Interviewer: A cysteine sits midway along a helix in this site, with charged side chains on the neighbouring turns. It belongs to our target, a DNA-binding transcriptional regulator of the MarR family.

The target sequence is: MAVKTAEARLEEQWRDILSVHARTMCEIDRALHPHGLGASDFEVLDLLAAETPAEGDHCRVQNLVGRVHLSQSALSRLIGRLEKDGLVERSVCAEDRRGVWVALTAKGRALHAEVRPLQRAVLGRMLEGADG

The starting design, a 94-residue minibinder, is: SRAEVQQLADELEIALDFAQLYIRAAKGPIEPDAFEDIKRRLGEAESRVEGEQFDELVELLERLERDTPDEKLKPQIAGLRRLAEAAAEAKRAL

The two are predicted to dock like this:
């Protein structure tokens, strides 16, 4: 059908959002690849940098679950990889007996600062220039 | 490095999940036989990632990019293909 209803326009907008998101994530992945990071890795580092601006600050892993586009299991695997690479550290919160906390290491904070301009440049290209 | 290959495989897995999400949202506009074919081929792509068969994955994605009638899916597949190419290159460097 060639006729567009209001409902059809909303569904098309939704598909556009999904498409732009998927393409943007791939472009971020490629831009950050030489630095050993994927787009999802950066998203977690970026959130941690914002949530833990001071040395010694920690963020609960549960708070990240609601803020990233990852399943809980995918996030857990990603955090493990970041920790193995020395970019984050995990700890157990004494007040929250089952809570897991995560913090950026100095290495992680430095790498985030180094690549943040690259990721922002991709966002600018993909989100401003959606038509070309 | 093995770490680089694993990182790229993980990102391919995530990106394929998003392509599957898009396809479910596009179910109405896509002809039913084409929808099932695309869904099946994306499933094959997932298997290729799991098996680290990245050269085969690149070829599969090239064909899917060409064959899909959906204009919004084509650039998503192209992005996946470029990630797969990076993964293939990384694996060959092992």
């Amino acid at each position: 059908m060639a006729v567009k209803t209001a409902e059809a326009r909303l569904e098309e907008q939704w598909r556009d959002i999904l498409s732009v998101h998927a393409r943007t994530m791939c472009e971020i992945d490629r831009a950050l690849h030489p630095h050993g990071l994927g787009a999802s890795d950066f998203e977690v580092l970026d959130l941690l940098a914002a949530e833990t601006p001071a040395e010694g600050d920690h963020c609960r892993v549960q708070n990240l679950v609601g803020r990233v586009h990852l399943s809980q299991s995918a996030l857990s695997r990603l955090i493990g990889r970041l920790e193995k690479d020395g970019l984050v550290e995990r700890s157990v919160c004494a007040e929250d007996r089952r809570g897991v906390w995560v913090a950026l290491t100095a290495k992680g904070r430095a790498l985030h600062a180094e690549v943040r301009p690259l990721q922002r440049a991709v966002l600018g290209r993909m989100l401003e220039g959606a038509d070309g | 490095s093995r770490a680089e290959v694993q990182q790229l495989a993980d990102e391919l897995e995530i990106a394929l999940d998003f392509a599957q999400l898009y396809i479910r949202a596009a179910k109405g506009p896509i002809e039913p036989d084409a929808f099932e074919d695309i869904k099946r081929r994306l499933g094959e792509a997932e298997s290729r990632v799991e098996g680290e068969q990245f050269d085969e994955l690149v070829e599969l994605l090239e064909r899917l990019e060409r064959d899909t009638p959906d204009e919004k899916l084509k650039p998503q597949i192209a992005g996946l293909r470029r990630l797969a190419e990076a993964a293939a290159e990384a694996k060959r460097a092992l």

How do the two meet?

Designer: Mainly through the binder's helices 1 and 4. Helix 4 follows the target helix that carries the cysteine, while helix 1 also reaches nearby loops and helices. All the structures and effects I describe are computed predictions, with no experiment behind them. Each mutant is made from, and compared with, the best design so far, which I call the template.

Interviewer: Can you tell me how binding shifts, if at all, with Q76H?

Designer: It is predicted to shift downward. Q76, on helix 4, rests against the target's A22, and with histidine there is no reliable bound structure. A rigid ring may fit this spot less well than a flexible amide.

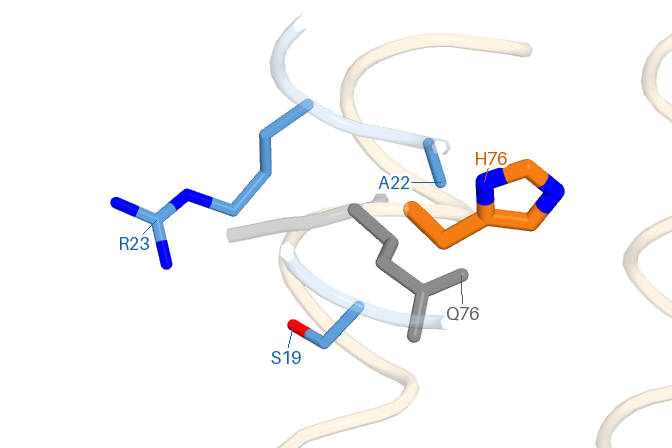
Q76H, with the old side chain in gray, the new one in orange and the target's S19, A22 and R23 in blue. Here and below, any dashes link polar atoms that lie close in one sampled model; a bond that most other predictions lack is treated as absent in the text.

Interviewer: Verdict on A15G?

Designer: Detrimental, as modelled. The binder's A15, on helix 1, has no lasting contact with the target, and the mutant's placement is uncertain, so contacts don't explain this. Glycine may simply destabilize the helix.

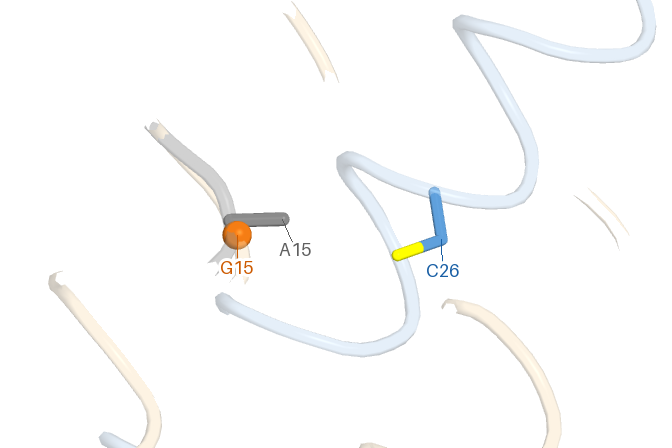
A15G, overlaid on the template's pose, with the target's C26.

Interviewer: With K72R, is binding tightened or loosened?

Designer: Loosened, by the look of the prediction. K72, on helix 4, forms a salt bridge with the target's D16 and lies against S19, to which its backbone hydrogen-bonds. Arginine keeps the charge but gives no dependable complex, which suggests that shape matters here too.

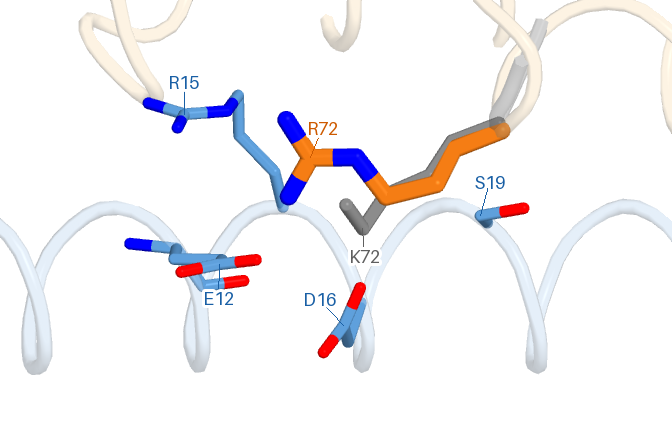
K72R, overlaid on the template's pose, with the target's E12, R15, D16 and S19.

Interviewer: How does binding shift with L83E?

Designer: Downward, in the model. L83, on helix 4, leans on the target's D29. The mutant can't be placed with confidence, but a carboxylate beside that aspartate would plausibly be repelled.

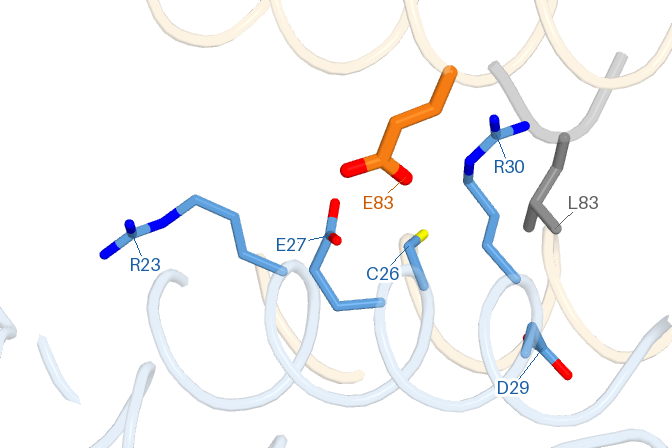
L83E, overlaid on the template's pose, with target residues including C26, D29 and R30.

Interviewer: Your verdict on I14M?

Designer: Predicted to be detrimental. I14, on helix 1, makes a hydrophobic contact with the target's L70. Methionine is also nonpolar, yet it leaves the binding mode unresolved. Perhaps the stiffer, branched isoleucine fills the space better.

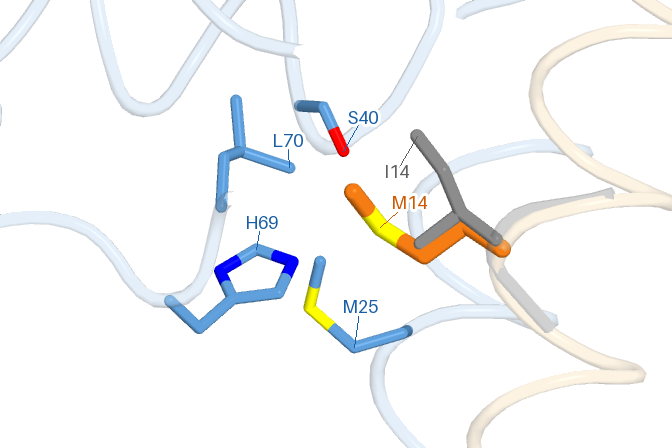
I14M, overlaid on the template's pose, with the target's M25, S40, H69 and L70.

Interviewer: Does A86W tighten binding or loosen it?

Designer: It tightens predicted binding greatly. Alanine at this helix 4 position makes no consistent contact, whereas tryptophan lies across the target's D29, R30 and H33. The binder's E4 loses its hydrogen bond to H33, and its Q7 leaves the target's L37, but the surface covered by the broad indole ring apparently outweighs that. This mutant becomes the template.

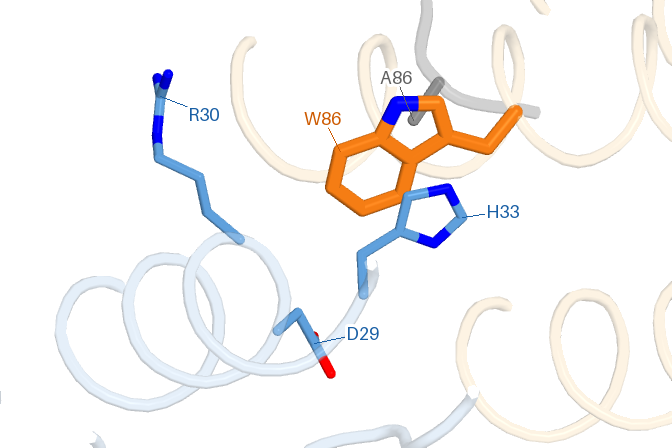
A86W, with the target's D29, R30 and H33.

Interviewer: Is there any shift with A26E?

Designer: A downward one is predicted. The binder's A26, on helix 1, only grazes the target's R15. Glutamate makes a salt bridge with that arginine, but R15 loses its hydrogen bond to the backbone of the binder's A25 and its contact with the binder's loop residue P29. The bridge from R82 to the target's E27 also goes. The new ion pair seems to cost more than it brings.

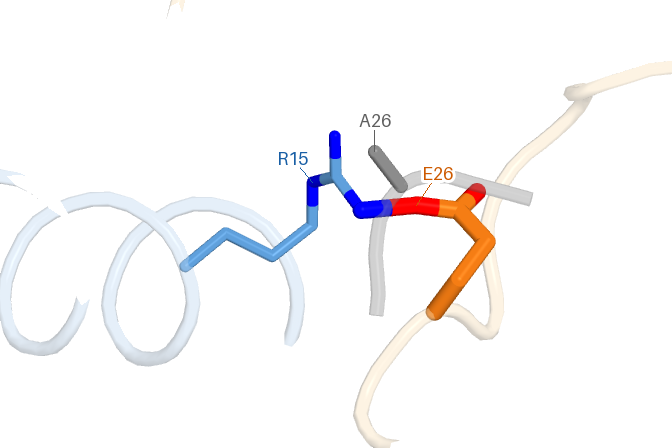
A26E, with the target's R15.

Interviewer: And the verdict on A26Y?

Designer: Detrimental in the prediction. Tyrosine settles against the target's R15, and again the binder's A25 and P29 lose their hold on it. Two very different side chains cause the same loss, so I infer that extra bulk disturbs how the arginine sits.

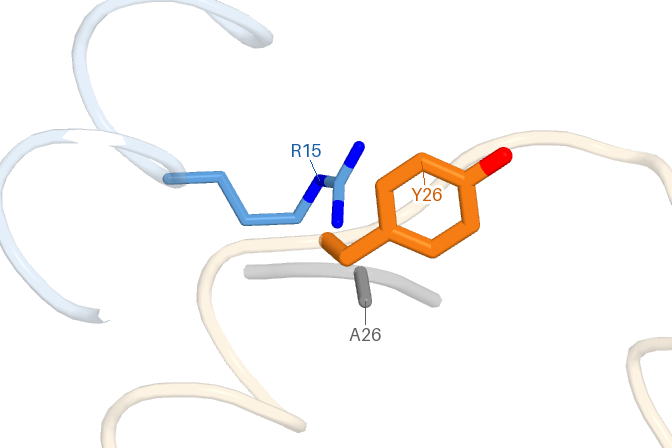
A26Y, with the target's R15.

Interviewer: Tighter or looser with E11V?

Designer: Much looser, as computed. E11, on helix 1, touches the target's D29 and G38 and hydrogen-bonds to both the side chain and the backbone of S40. Valine's side chain can't make those bonds, which may be why no convincing complex emerges.

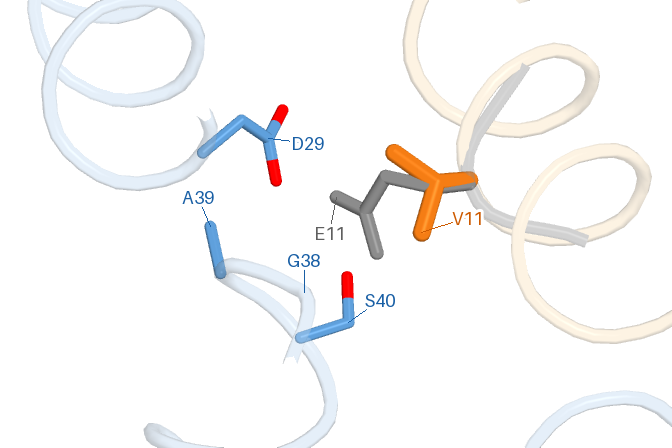
E11V, overlaid on the template's pose, with the target's D29, G38, A39 and S40.

Interviewer: Which way, if any, does binding move with Q7D?

Designer: Sharply downward, according to the model. In the template, Q7 on helix 1 lies against the target's R81. Aspartate adds a salt bridge to R81, but it also puts a negative charge near the target's D41. That repulsion may dominate.

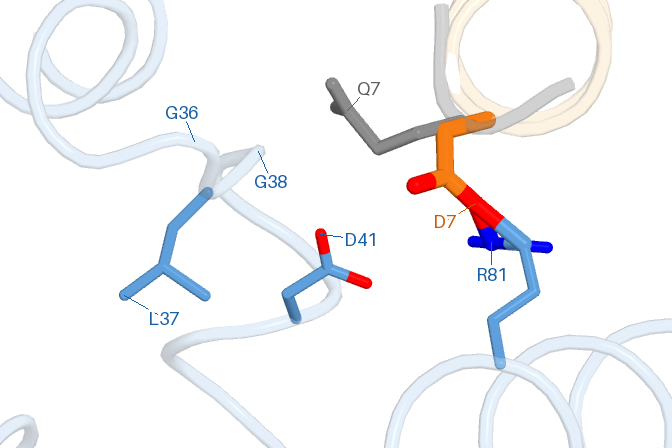
Q7D, with the target's G36, L37, G38, D41 and R81.

Interviewer: Verdict on Q7E?

Designer: Strongly detrimental, by prediction. The longer acid still touches the target's R81, and it reaches L37 and hydrogen-bonds to the backbone of L37 and G38. But it too approaches D41, and the binder's A25 loses its backbone bond to the target's R15. Both acids gain interactions and fare badly, which points to their charge.

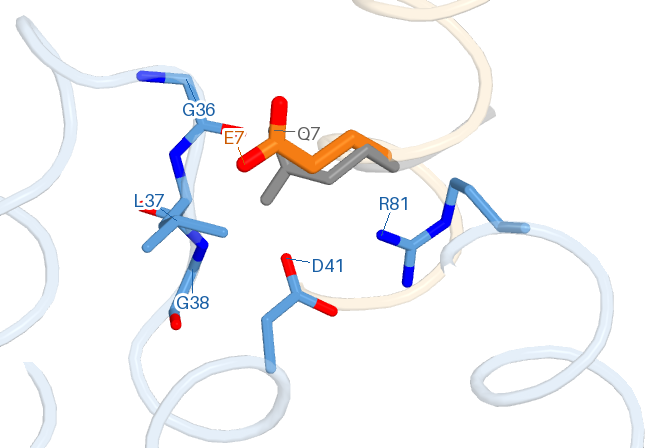
Q7E, with the target's G36, L37, G38, D41 and R81.

Interviewer: With A25L, is binding tightened or loosened?

Designer: Loosened a great deal, going by the model. The binder's A25, on helix 1, nestles against the target's R15 and bonds to it through the backbone. Leucine yields no trustworthy structure, possibly because it is too large for such a close approach.

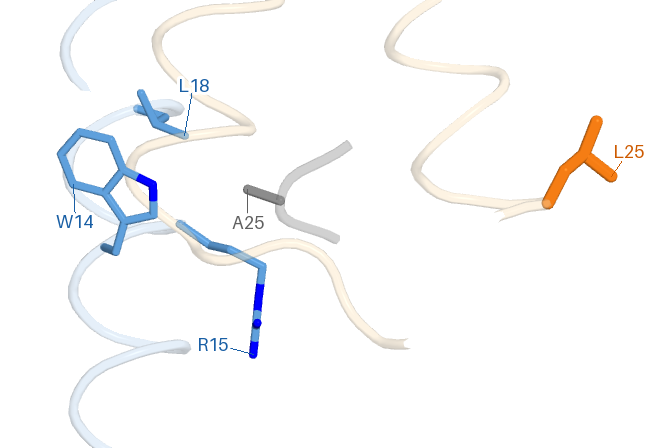
A25L, overlaid on the template's pose, with the target's W14, R15 and L18.

Interviewer: Could you tell me how binding shifts with E11K?

Designer: Predicted binding falls steeply. The binder's E11 sits near the target's negatively charged D29, so a positive charge might look attractive. But the lysine mutant finds no clear placement. The carboxylate's hydrogen bonds to the target's S40 probably count for more than that repulsion.

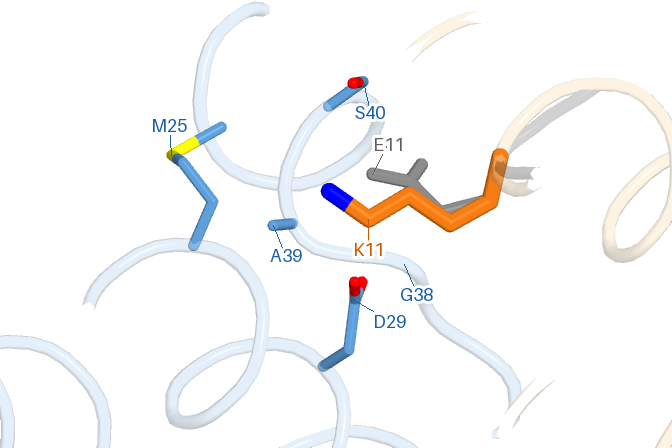
E11K, overlaid on the template's pose, with target residues including D29, G38 and S40.

Interviewer: What is the verdict on W86R?

Designer: Highly detrimental, as modelled. Tryptophan covers the target's D29, R30 and H33, and with arginine the bound arrangement becomes uncertain. Arginine could in principle pair with D29, but it would also be near R30, and it lacks the wide aromatic face that seems to suit this patch.

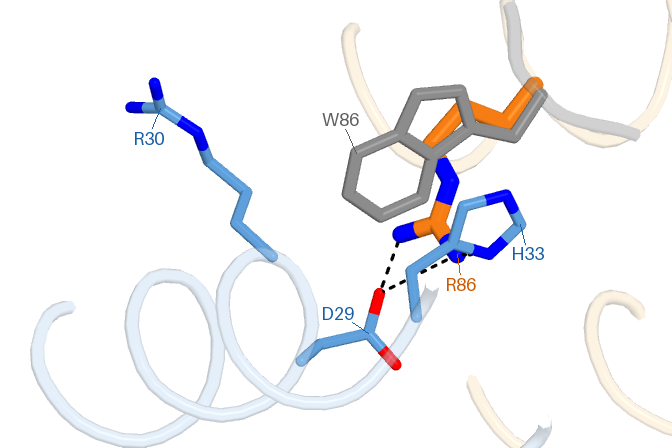
W86R, with the target's D29, R30 and H33.

Interviewer: Does E11M tighten or loosen it?

Designer: It is expected to loosen binding considerably. Methionine keeps the contacts with the target's D29 and G38 and removes the charge conflict, and the binder's Q7 even gains a hydrogen bond to the target's D41. What disappears is the bonding to S40. Together with valine and lysine, this suggests that those bonds are the position's main job.

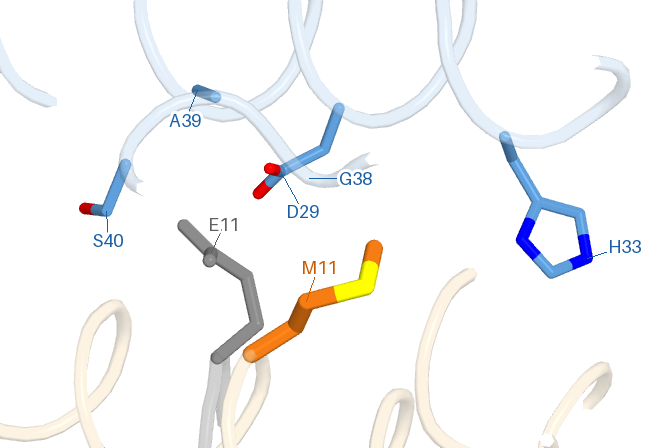
E11M, with the target's D29, H33, G38, A39 and S40.

Interviewer: How does binding shift, if at all, with A3R?

Designer: It is predicted to shift upward. A3, near the start of helix 1, only brushes the target's R81. Arginine reaches the target's D85 and forms a salt bridge, which seems to more than repay a lost contact between the binder's Y22 and the target's S19. The template now carries A3R along with A86W.

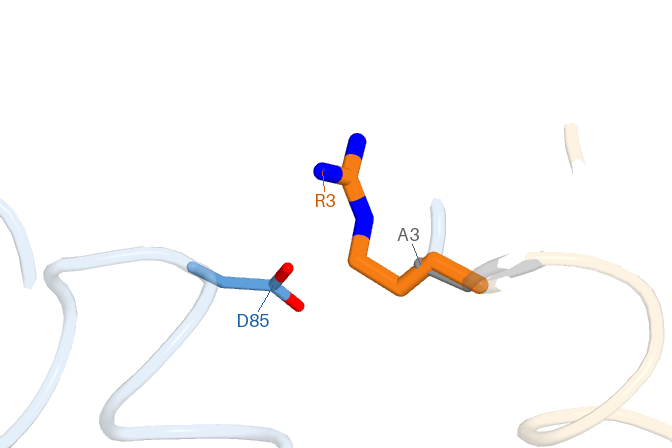
A3R, with the target's D85.

Interviewer: Verdict on L83K?

Designer: Severely detrimental, the prediction says. Leucine rests on the target's D29, and although lysine offers the complementary charge, no credible complex results. Glutamate also fares worse here, so repulsion alone can't be the explanation. The position seems to need a nonpolar side chain, perhaps partly for the binder's own fold.

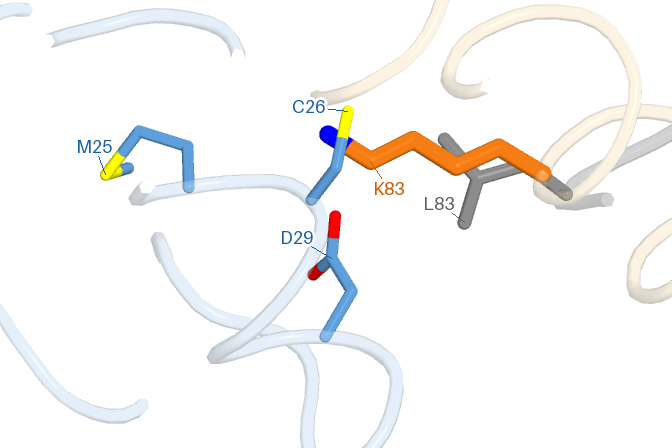
L83K, overlaid on the template's pose, with the target's M25, C26 and D29.

Interviewer: With G79H, is binding tightened or loosened?

Designer: Tightened, by the look of the model. G79, on helix 4, hardly reaches the target's cysteine, C26. Histidine fits against M25 and C26 and hydrogen-bonds to D29, so it probably fills a gap while giving the aspartate a polar partner.

Other binder residues adjust too. E11 leaves D29 and gains a bond to the backbone of the target's D41, and Y22 meets the target's L18. K72 trades its packing against S19 for a salt bridge with the target's E12, while R82 loses a bond to the backbone of C26. The edit is kept.

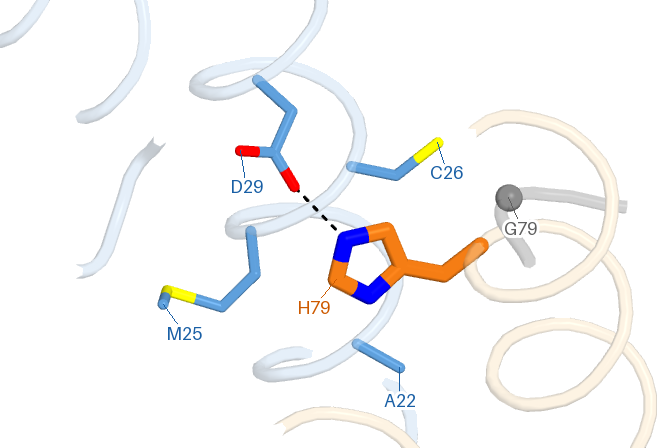
G79H, with the target's A22, M25, C26 and D29.

Interviewer: Which design comes out best overall?

Designer: The one combining A3R, G79H and A86W, which is predicted to bind far better than the start and has a confidently modelled interface.

Its sequence is: SRREVQQLADELEIALDFAQLYIRAAKGPIEPDAFEDIKRRLGEAESRVEGEQFDELVELLERLERDTPDEKLKPQIAHLRRLAEWAAEAKRAL

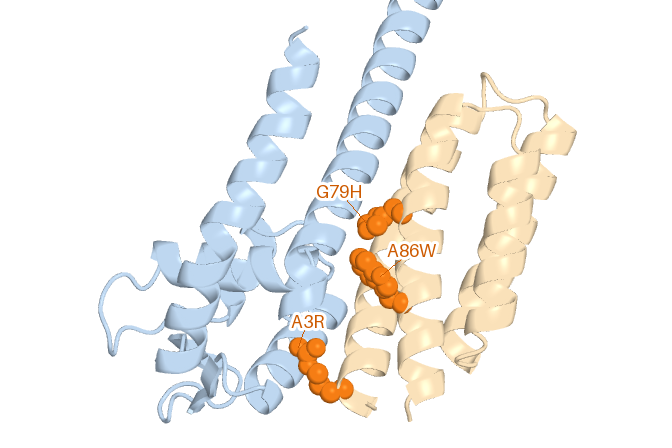
The whole final complex, with the target in pale blue, the binder in pale orange and the side chains that differ from the start as orange spheres.

Interviewer: So what does this target want from a binder?

Designer: On the binder's helix 4, the predictions favor rings where small residues leave target surface uncovered. Tryptophan at 86, over the target's D29, R30 and H33, gives the largest gain, and histidine at 79, against M25 and C26, adds to it. Alongside them, nonpolar leucine at 83, glutamine at 76 and lysine at 72 each beat the replacements tried.

On helix 1, they favor arginine at 3 to reach the target's D85, neutral glutamine at 7, glutamate at 11 to hydrogen-bond with S40, and isoleucine at 14 against L70. Alanine is preferred at 25 and 26, beside the target's R15. The binder's D10 and E13 also form salt bridges with the target's basic patch at R77 and R81, though no mutant probes them.

The predictions argue against acids at 7, either charge at 83, bulk at 25 or 26, glycine at 15, and giving up the carboxylate at 11 or the aromatic ring at 86. They also caution against judging an edit by a new salt bridge alone, since its value seems to depend on which charges lie nearby and which contacts it displaces.